Q: The target is a DUF3024 domain-containing protein from Amycolatopsis: MAIPELALRQIERWCAQRVPEHLRDRLRVECRVRDGVVTIVELRTDDDSEQGIAQLRFDEFGIWSMLRSDGRGGWLADPDAPVASTPPPLLSEI

The starting binder is a nanobody: QVQLVESGGGLVQAGGSLRLSCAVSGRTSSFKGVGWFRQAPGKEREFVATISWRDGETLYADSVKGRFTISRDTAKNMVFLQMNSLKIEDTALYYCAVALYPYQLLLREEEGYNYWGQGTQVTVSS

Computed backbone of the complex, before any changes:
Amino acid sequence: MAIPELALRQIERWCAQRVPEHLRDRLRVECRVRDGVVTIVELRTDDDSEQGIAQLRFDEFGIWSMLRSDGRGGWLADPDAPVASTPPPLLSEI
Amino acid sequence: QVQLVESGGGLVQAGGSLRLSCAVSGRTSSFKGVGWFRQAPGKEREFVATISWRDGETLYADSVKGRFTISRDTAKNMVFLQMNSLKIEDTALYYCAVALYPYQLLLREEEGYNYWGQGTQVTVSS
């Protein structure tokens, strides 16, 4: 199921607002969209390293869920994370 | 908007132990992590340990891993650093610092932290 455009814009805005201006020459947060999955990544611009933060997944029933990064390139379920019909409840838990 | 007060520093013989405390006050509902840094005379301030406020996950500098333990008391808004098996090279001014957002690539860096305490001195003698 394709991600609704409003939902994608909410995620993109959240990512754009993560890093305050004084850190933007050192750090960025990007959202990377593939099918029904949005991968949120933190990038260190001074050495090009990156670290996964979360994956937001939109399923066939129109429900968003979240995986968290394990810090080693993998993803873990978070049993305390909400499921929701829109992104903001998940974004607030990151 | 956040104030930090360190305590528990002092003079201790090598091999001994100390427990540092950091009391966090002010707008405490907004911070996401607390770290400890230290600065020895003539050296740059360096990362020691950090703890995530949400889930209690910890990260340590290699030089202290296995000897130091960071912990938190969320009810009292306090963070502790238990320092065991102290060495002369652990002598430093120890600062606690608060992060409003736990930037994963800056957890070991001063720039990842928004508010800083004044420091508490730890002196390890032979």

Where is the site?

A: It spans the target's helix residues Gln17, Arg18, His22, Leu23 and Ser92, strand residues Leu27, Glu42 to Arg44, Ser49 to Gln51, Ile53 and Arg68, and loop residues Val19, Pro20, Arg26 and Asp78. Numbering is sequential along each chain, with no antibody scheme. All structures and binding effects here are computed, not measured. The starting nanobody has no reliable pose and serves as the first template, the best design so far.

Q: What does Y103F/E109D do in the nanobody's CDR3?

A: It ranks better and becomes the template. A pose emerges, with Phe103 against the target's Arg18, Val19, Pro20, Leu23, Leu27 and Glu42, and Asp109 forming salt bridges to target Arg26 and Arg44. Shedding a hydroxyl plausibly suits that largely nonpolar patch, though either substitution could be responsible.

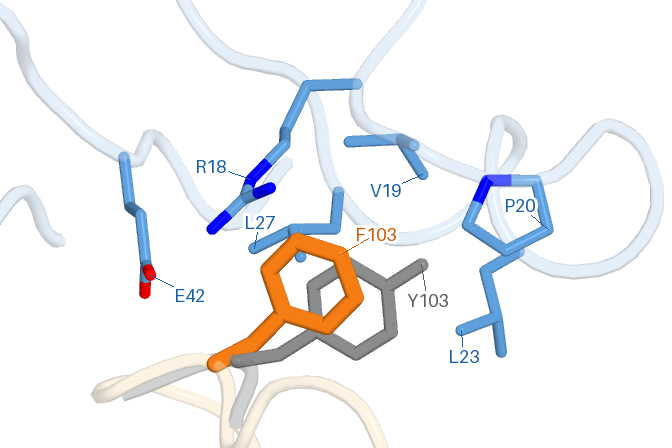
Y103F among target Arg18, Val19, Pro20, Leu23, Leu27 and Glu42, with the old side chain gray, the new orange and target residues blue. Throughout, dashed lines are the polar contacts of just the one model drawn; some don't hold up in repeat predictions, and the text doesn't count them.

Q: And N114D, also in CDR3?

A: Computed binding goes up, and Asp114 is kept. Neither side chain touches the target consistently, so contacts do not explain the gain.

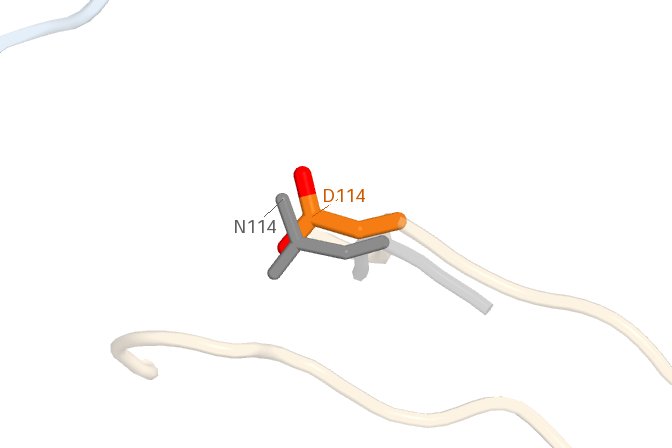
N114D, with no target residue close enough to draw.

Q: What about K32H/R54Q/E111D, one in each CDR?

A: It is predicted to bind worse and is dropped. His32 loses a faint touch on target Ser92 and Ile94, and Gln54 gives up packing on target Arg68, despite relieving a pairing of like charges. Asp111 retains the salt bridge to target Arg26, while binder Tyr101 shifts from target Arg18 to Pro20. No single cause is isolated.

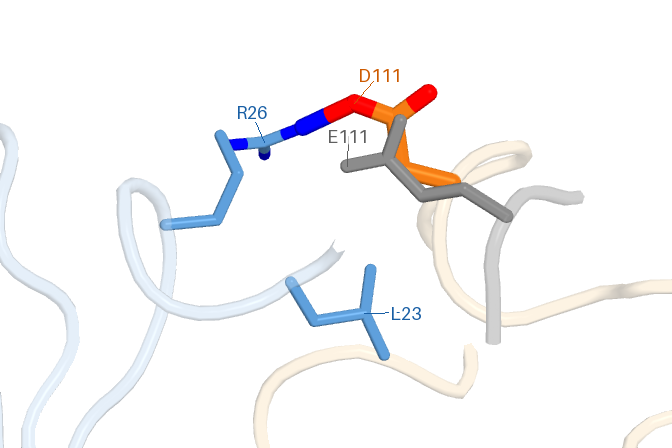
E111D beside target Leu23 and Arg26.

Q: How does R54S/Y101L/F103V fare?

A: Predicted affinity falls steeply, with no dependable pose, so the template stays. Arg54 and Tyr101 rest on target Arg68 and Arg18 respectively, and Phe103 covers the nonpolar patch. Smaller side chains may leave too little contact.

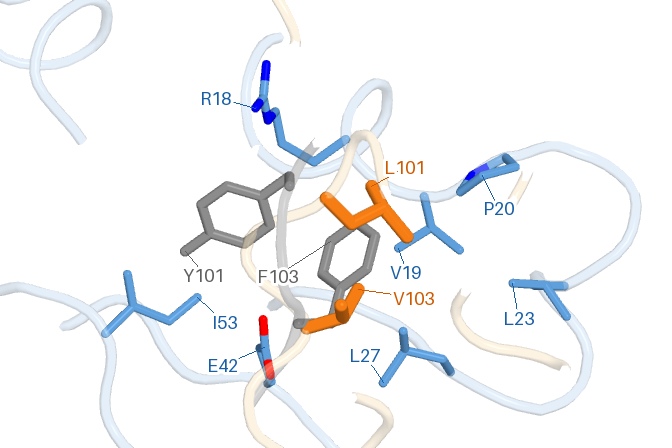
F103V and Y101L near target Arg18, Val19, Pro20, Leu23 and Leu27.

Q: What happens with L105R in CDR3?

A: It ranks far worse, loses the pose and is discarded. Leu105 lies against target Leu27, Glu42, Leu43, Arg44, Glu50 and Gln51, with backbone hydrogen bonds to Glu42 and Arg44. Despite the nearby glutamates, this spot probably needs a nonpolar side chain, and arginine brings a charge close to Arg44.

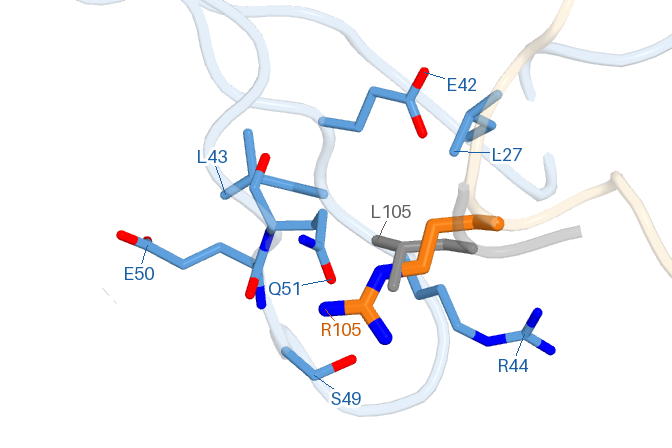
L105R among target Leu27, Glu42, Arg44 and Gln51.

Q: And F31V/Y101K/G112A?

A: This is predicted to improve binding, and all three carry forward. Lys101 preserves tyrosine's packing on target Arg18 and adds a hydrogen bond to its backbone. Ala112 newly brushes target Leu23, while position 31 in CDR1 still has no stable contact. Binder Glu111 gains a backbone hydrogen bond to target His22 and Asp109 settles against target Arg26, though Gln104 leaves target Gln51. The added bonds may help, but credit cannot be divided.

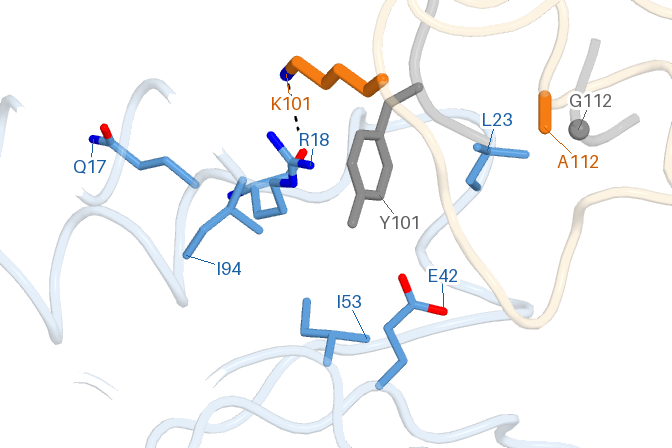
Y101K and G112A near target Gln17, Arg18 and Leu23.

Q: What does Q104P/D109E/A112G do?

A: Computed binding goes down, and the template is unchanged. Pro104 touches target Glu42 and Gln51 but loses glutamine's contact with Ile53 and backbone hydrogen bond to Glu42, perhaps because proline has no amide hydrogen. Glu109 keeps both salt bridges. Gly112 and Phe103 lose target Leu23, which binder Glu111 now touches while losing its bond to target His22.

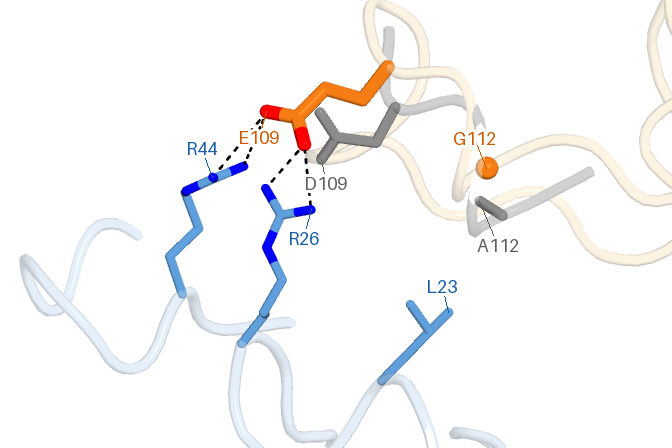
D109E and A112G near target Leu23, Arg26 and Arg44.

Q: What about P102I?

A: Predicted affinity rises, making this the template. Pro102 only grazes target Arg18, Glu42 and Ile94, whereas Ile102 makes a backbone hydrogen bond to Arg18. A freer backbone may contribute, even as binder Asp109 stops packing on target Arg26.

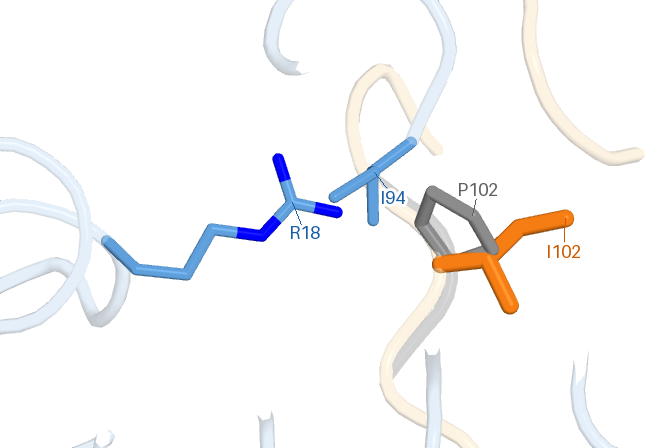
P102I beside target Arg18 and Ile94.

Q: And F103D?

A: It is predicted to bind far worse and is set aside. No convincing pose remains. Aspartate replaces the ring covering target Val19, Pro20, Leu23 and Leu27 with a small charged group near Glu42, probably sacrificing nonpolar contact and adding repulsion.

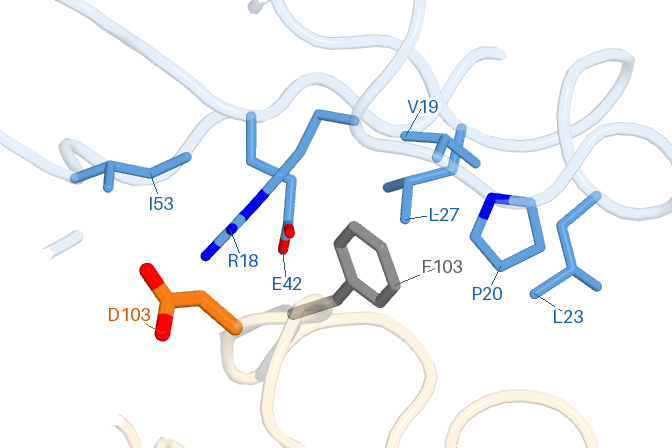
F103D among target Val19, Pro20, Leu23, Leu27 and Glu42.

Q: How does R54Q/F103T/L105K compare?

A: It ranks much worse, with no settled pose, and is not kept. It removes Arg54, which in this template forms a salt bridge to target Asp78, and makes both Phe103 and Leu105 polar. Earlier single substitutions suggest either of those last two could suffice.

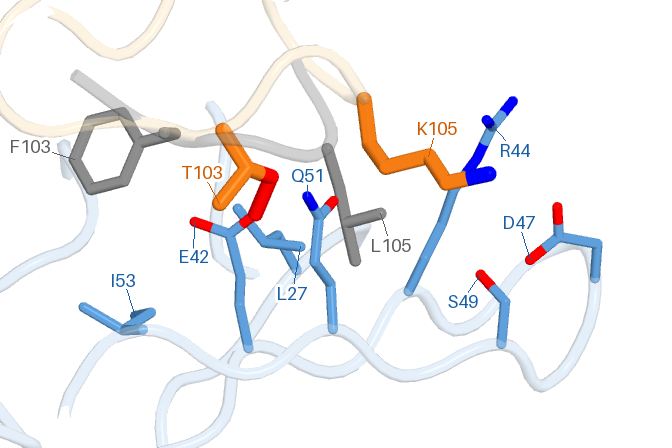
L105K and F103T near target Leu27, Glu42, Arg44 and Gln51.

Q: What about R54I/L106Y/A112Y?

A: Computed binding drops sharply and the pose is lost, so the template stands. Ile54 cannot pair with target Asp78. Leu106 sits on target Leu23 and Leu27, and Ala112 just reaches Leu23, so two tyrosines may crowd that surface.

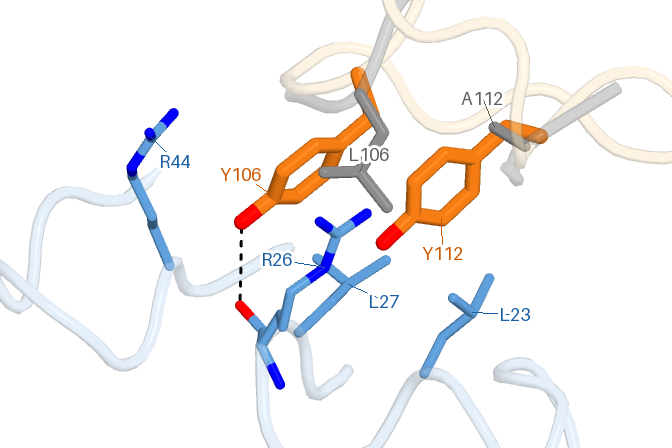
L106Y and A112Y near target Leu23, Arg26, Leu27 and Arg44.

Q: And I102S/L105M/L106I?

A: This is predicted to impair binding and is dropped, although a pose survives. Ser102 loses the backbone bond to target Arg18, and binder Lys101 stops packing there. Met105 retains leucine's backbone bonds but trades target Leu27 for Ser49, while Ile106 still meets target Leu23 and Leu27. If the lost bond matters, simply removing proline at 102 is not enough.

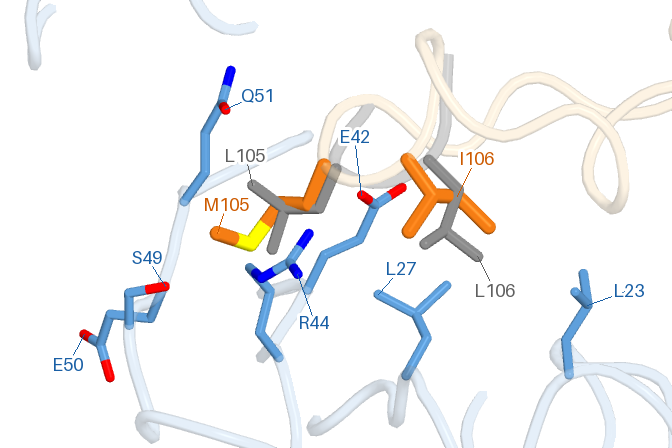
L105M and L106I near target Leu23, Leu27, Glu42, Arg44 and Ser49.

Q: What does K101L/F103Y/L106R do?

A: Predicted affinity falls a long way, leaving no reliable pose and the same template. Leu101 cannot reproduce lysine's hydrogen bond to target Arg18, Tyr103 returns a hydroxyl to the nonpolar patch, and Arg106 puts charge where leucine meets target Leu23 and Leu27. Any could contribute.

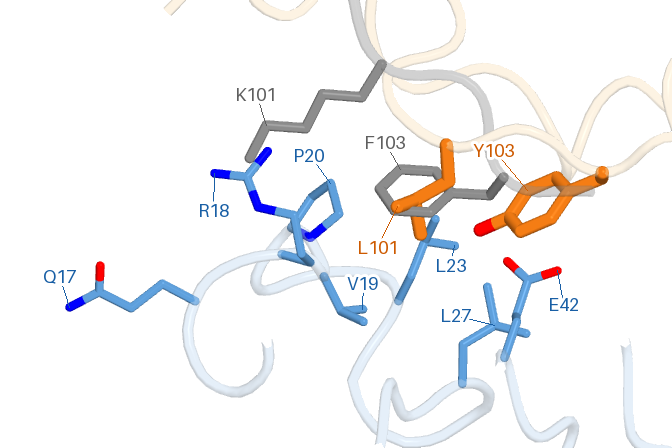
F103Y and K101L near target Gln17, Arg18, Pro20, Leu23 and Leu27.

Q: And R108K in CDR3?

A: It ranks about the same, so Arg108 stays. The charge is conserved, and neither residue has a lasting target contact.

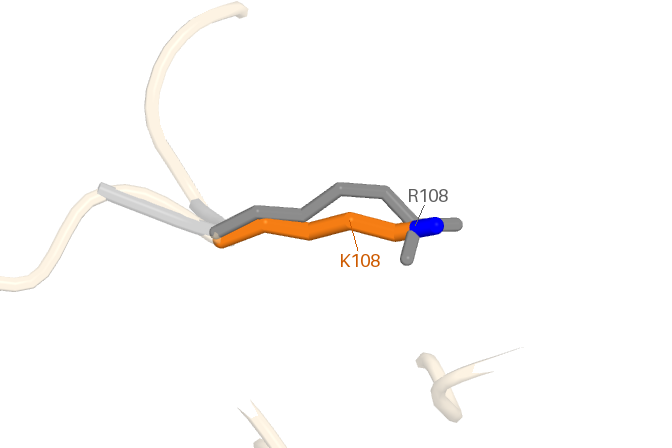
R108K, with no target residue close enough to draw.

Q: How about F103Q/L106Y/D109Q?

A: It is predicted to bind much worse, has no trustworthy pose and is rejected. Gln103 lacks the aromatic ring, Tyr106 adds bulk where leucine meets target Leu23 and Leu27, and neutral Gln109 cannot keep the salt bridge to target Arg26. Their effects cannot be separated.

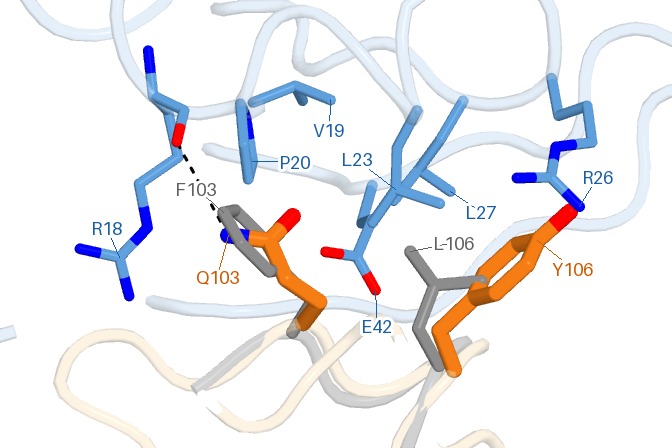
F103Q and L106Y near target Pro20, Leu23, Arg26 and Leu27.

Q: What about K32R in CDR1?

A: Computed binding is essentially unchanged, and Lys32 remains. Both positive side chains only skim target Ser92.

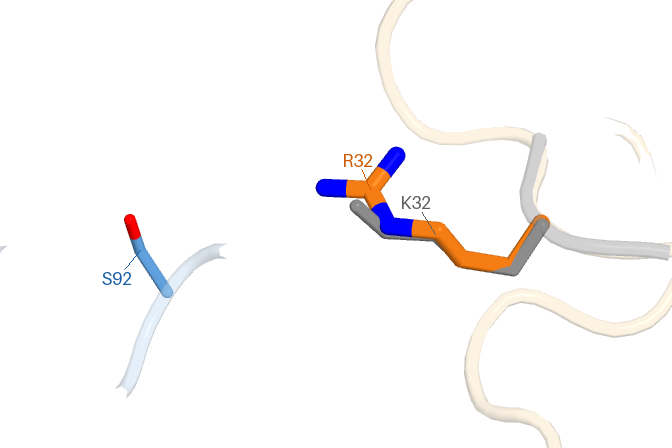
K32R beside target Ser92.

Q: And F103V/L105M/L106F?

A: It ranks far worse and is not adopted, though it holds a pose. Val103 reaches only target Pro20 and Leu27. Met105 loses target Leu27, Leu43 and the backbone bond to Arg44, while Phe106 adds contact with target Arg26. Binder Lys101 moves from target Arg18 to Gln17, Asp109 loses its salt bridge, and Arg54 gains one to target Glu93. Staying nonpolar is apparently insufficient without the matching shapes.

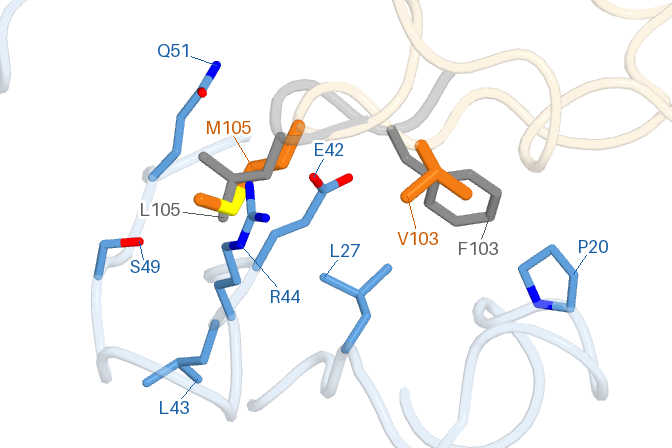
L105M and F103V near target Pro20, Leu27, Glu42, Leu43 and Arg44.

Q: What does G33L/Q104A do?

A: Predicted affinity holds about level, and the template is retained. Position 33 in CDR1 makes no persistent contact either way. Ala104 loses glutamine's packing on target Gln51 and Ile53 but keeps the backbone bond to Glu42, suggesting that the backbone matters more here.

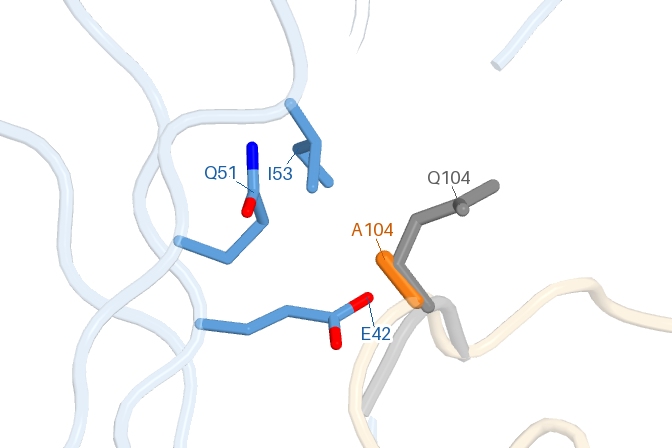
Q104A beside target Glu42, Gln51 and Ile53.

Q: Which design is best overall?

A: The one carrying F31V/Y101K/P102I/Y103F/E109D/G112A/N114D, which ranks far better than the start and has a confidently predicted interface: QVQLVESGGGLVQAGGSLRLSCAVSGRTSSVKGVGWFRQAPGKEREFVATISWRDGETLYADSVKGRFTISRDTAKNMVFLQMNSLKIEDTALYYCAVALKIFQLLLRDEEAYDYWGQGTQVTVSS

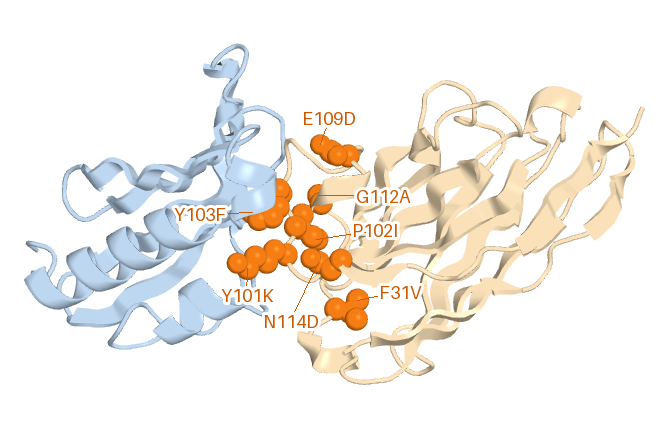
The final complex, with the target pale blue, the binder pale orange and side chains that differ from the start as orange spheres.

Q: What does this target want from a binder?

A: The predictions favor a CDR3 with a nonpolar center: Phe103 on the target's Val19, Pro20, Leu23 and Leu27, Leu105 along its Glu42 to Arg44 strand, and Leu106 on its Leu23 and Leu27. Around that, they favor Lys101 and Ile102 hydrogen bonding to target Arg18, a backbone at 104 able to bond to target Glu42, and acidic residues at 109 and 111 facing target Arg26. Arg54 in CDR2 pairs with target Asp78, and Asp114 helps for reasons that remain unclear.

They disfavor charge at binder positions 103 and 105 most clearly. Smaller or polar residues at 103, proline at 104, bulk or charge at 106 and loss of Arg54 also look unfavorable, though that evidence comes from combined substitutions.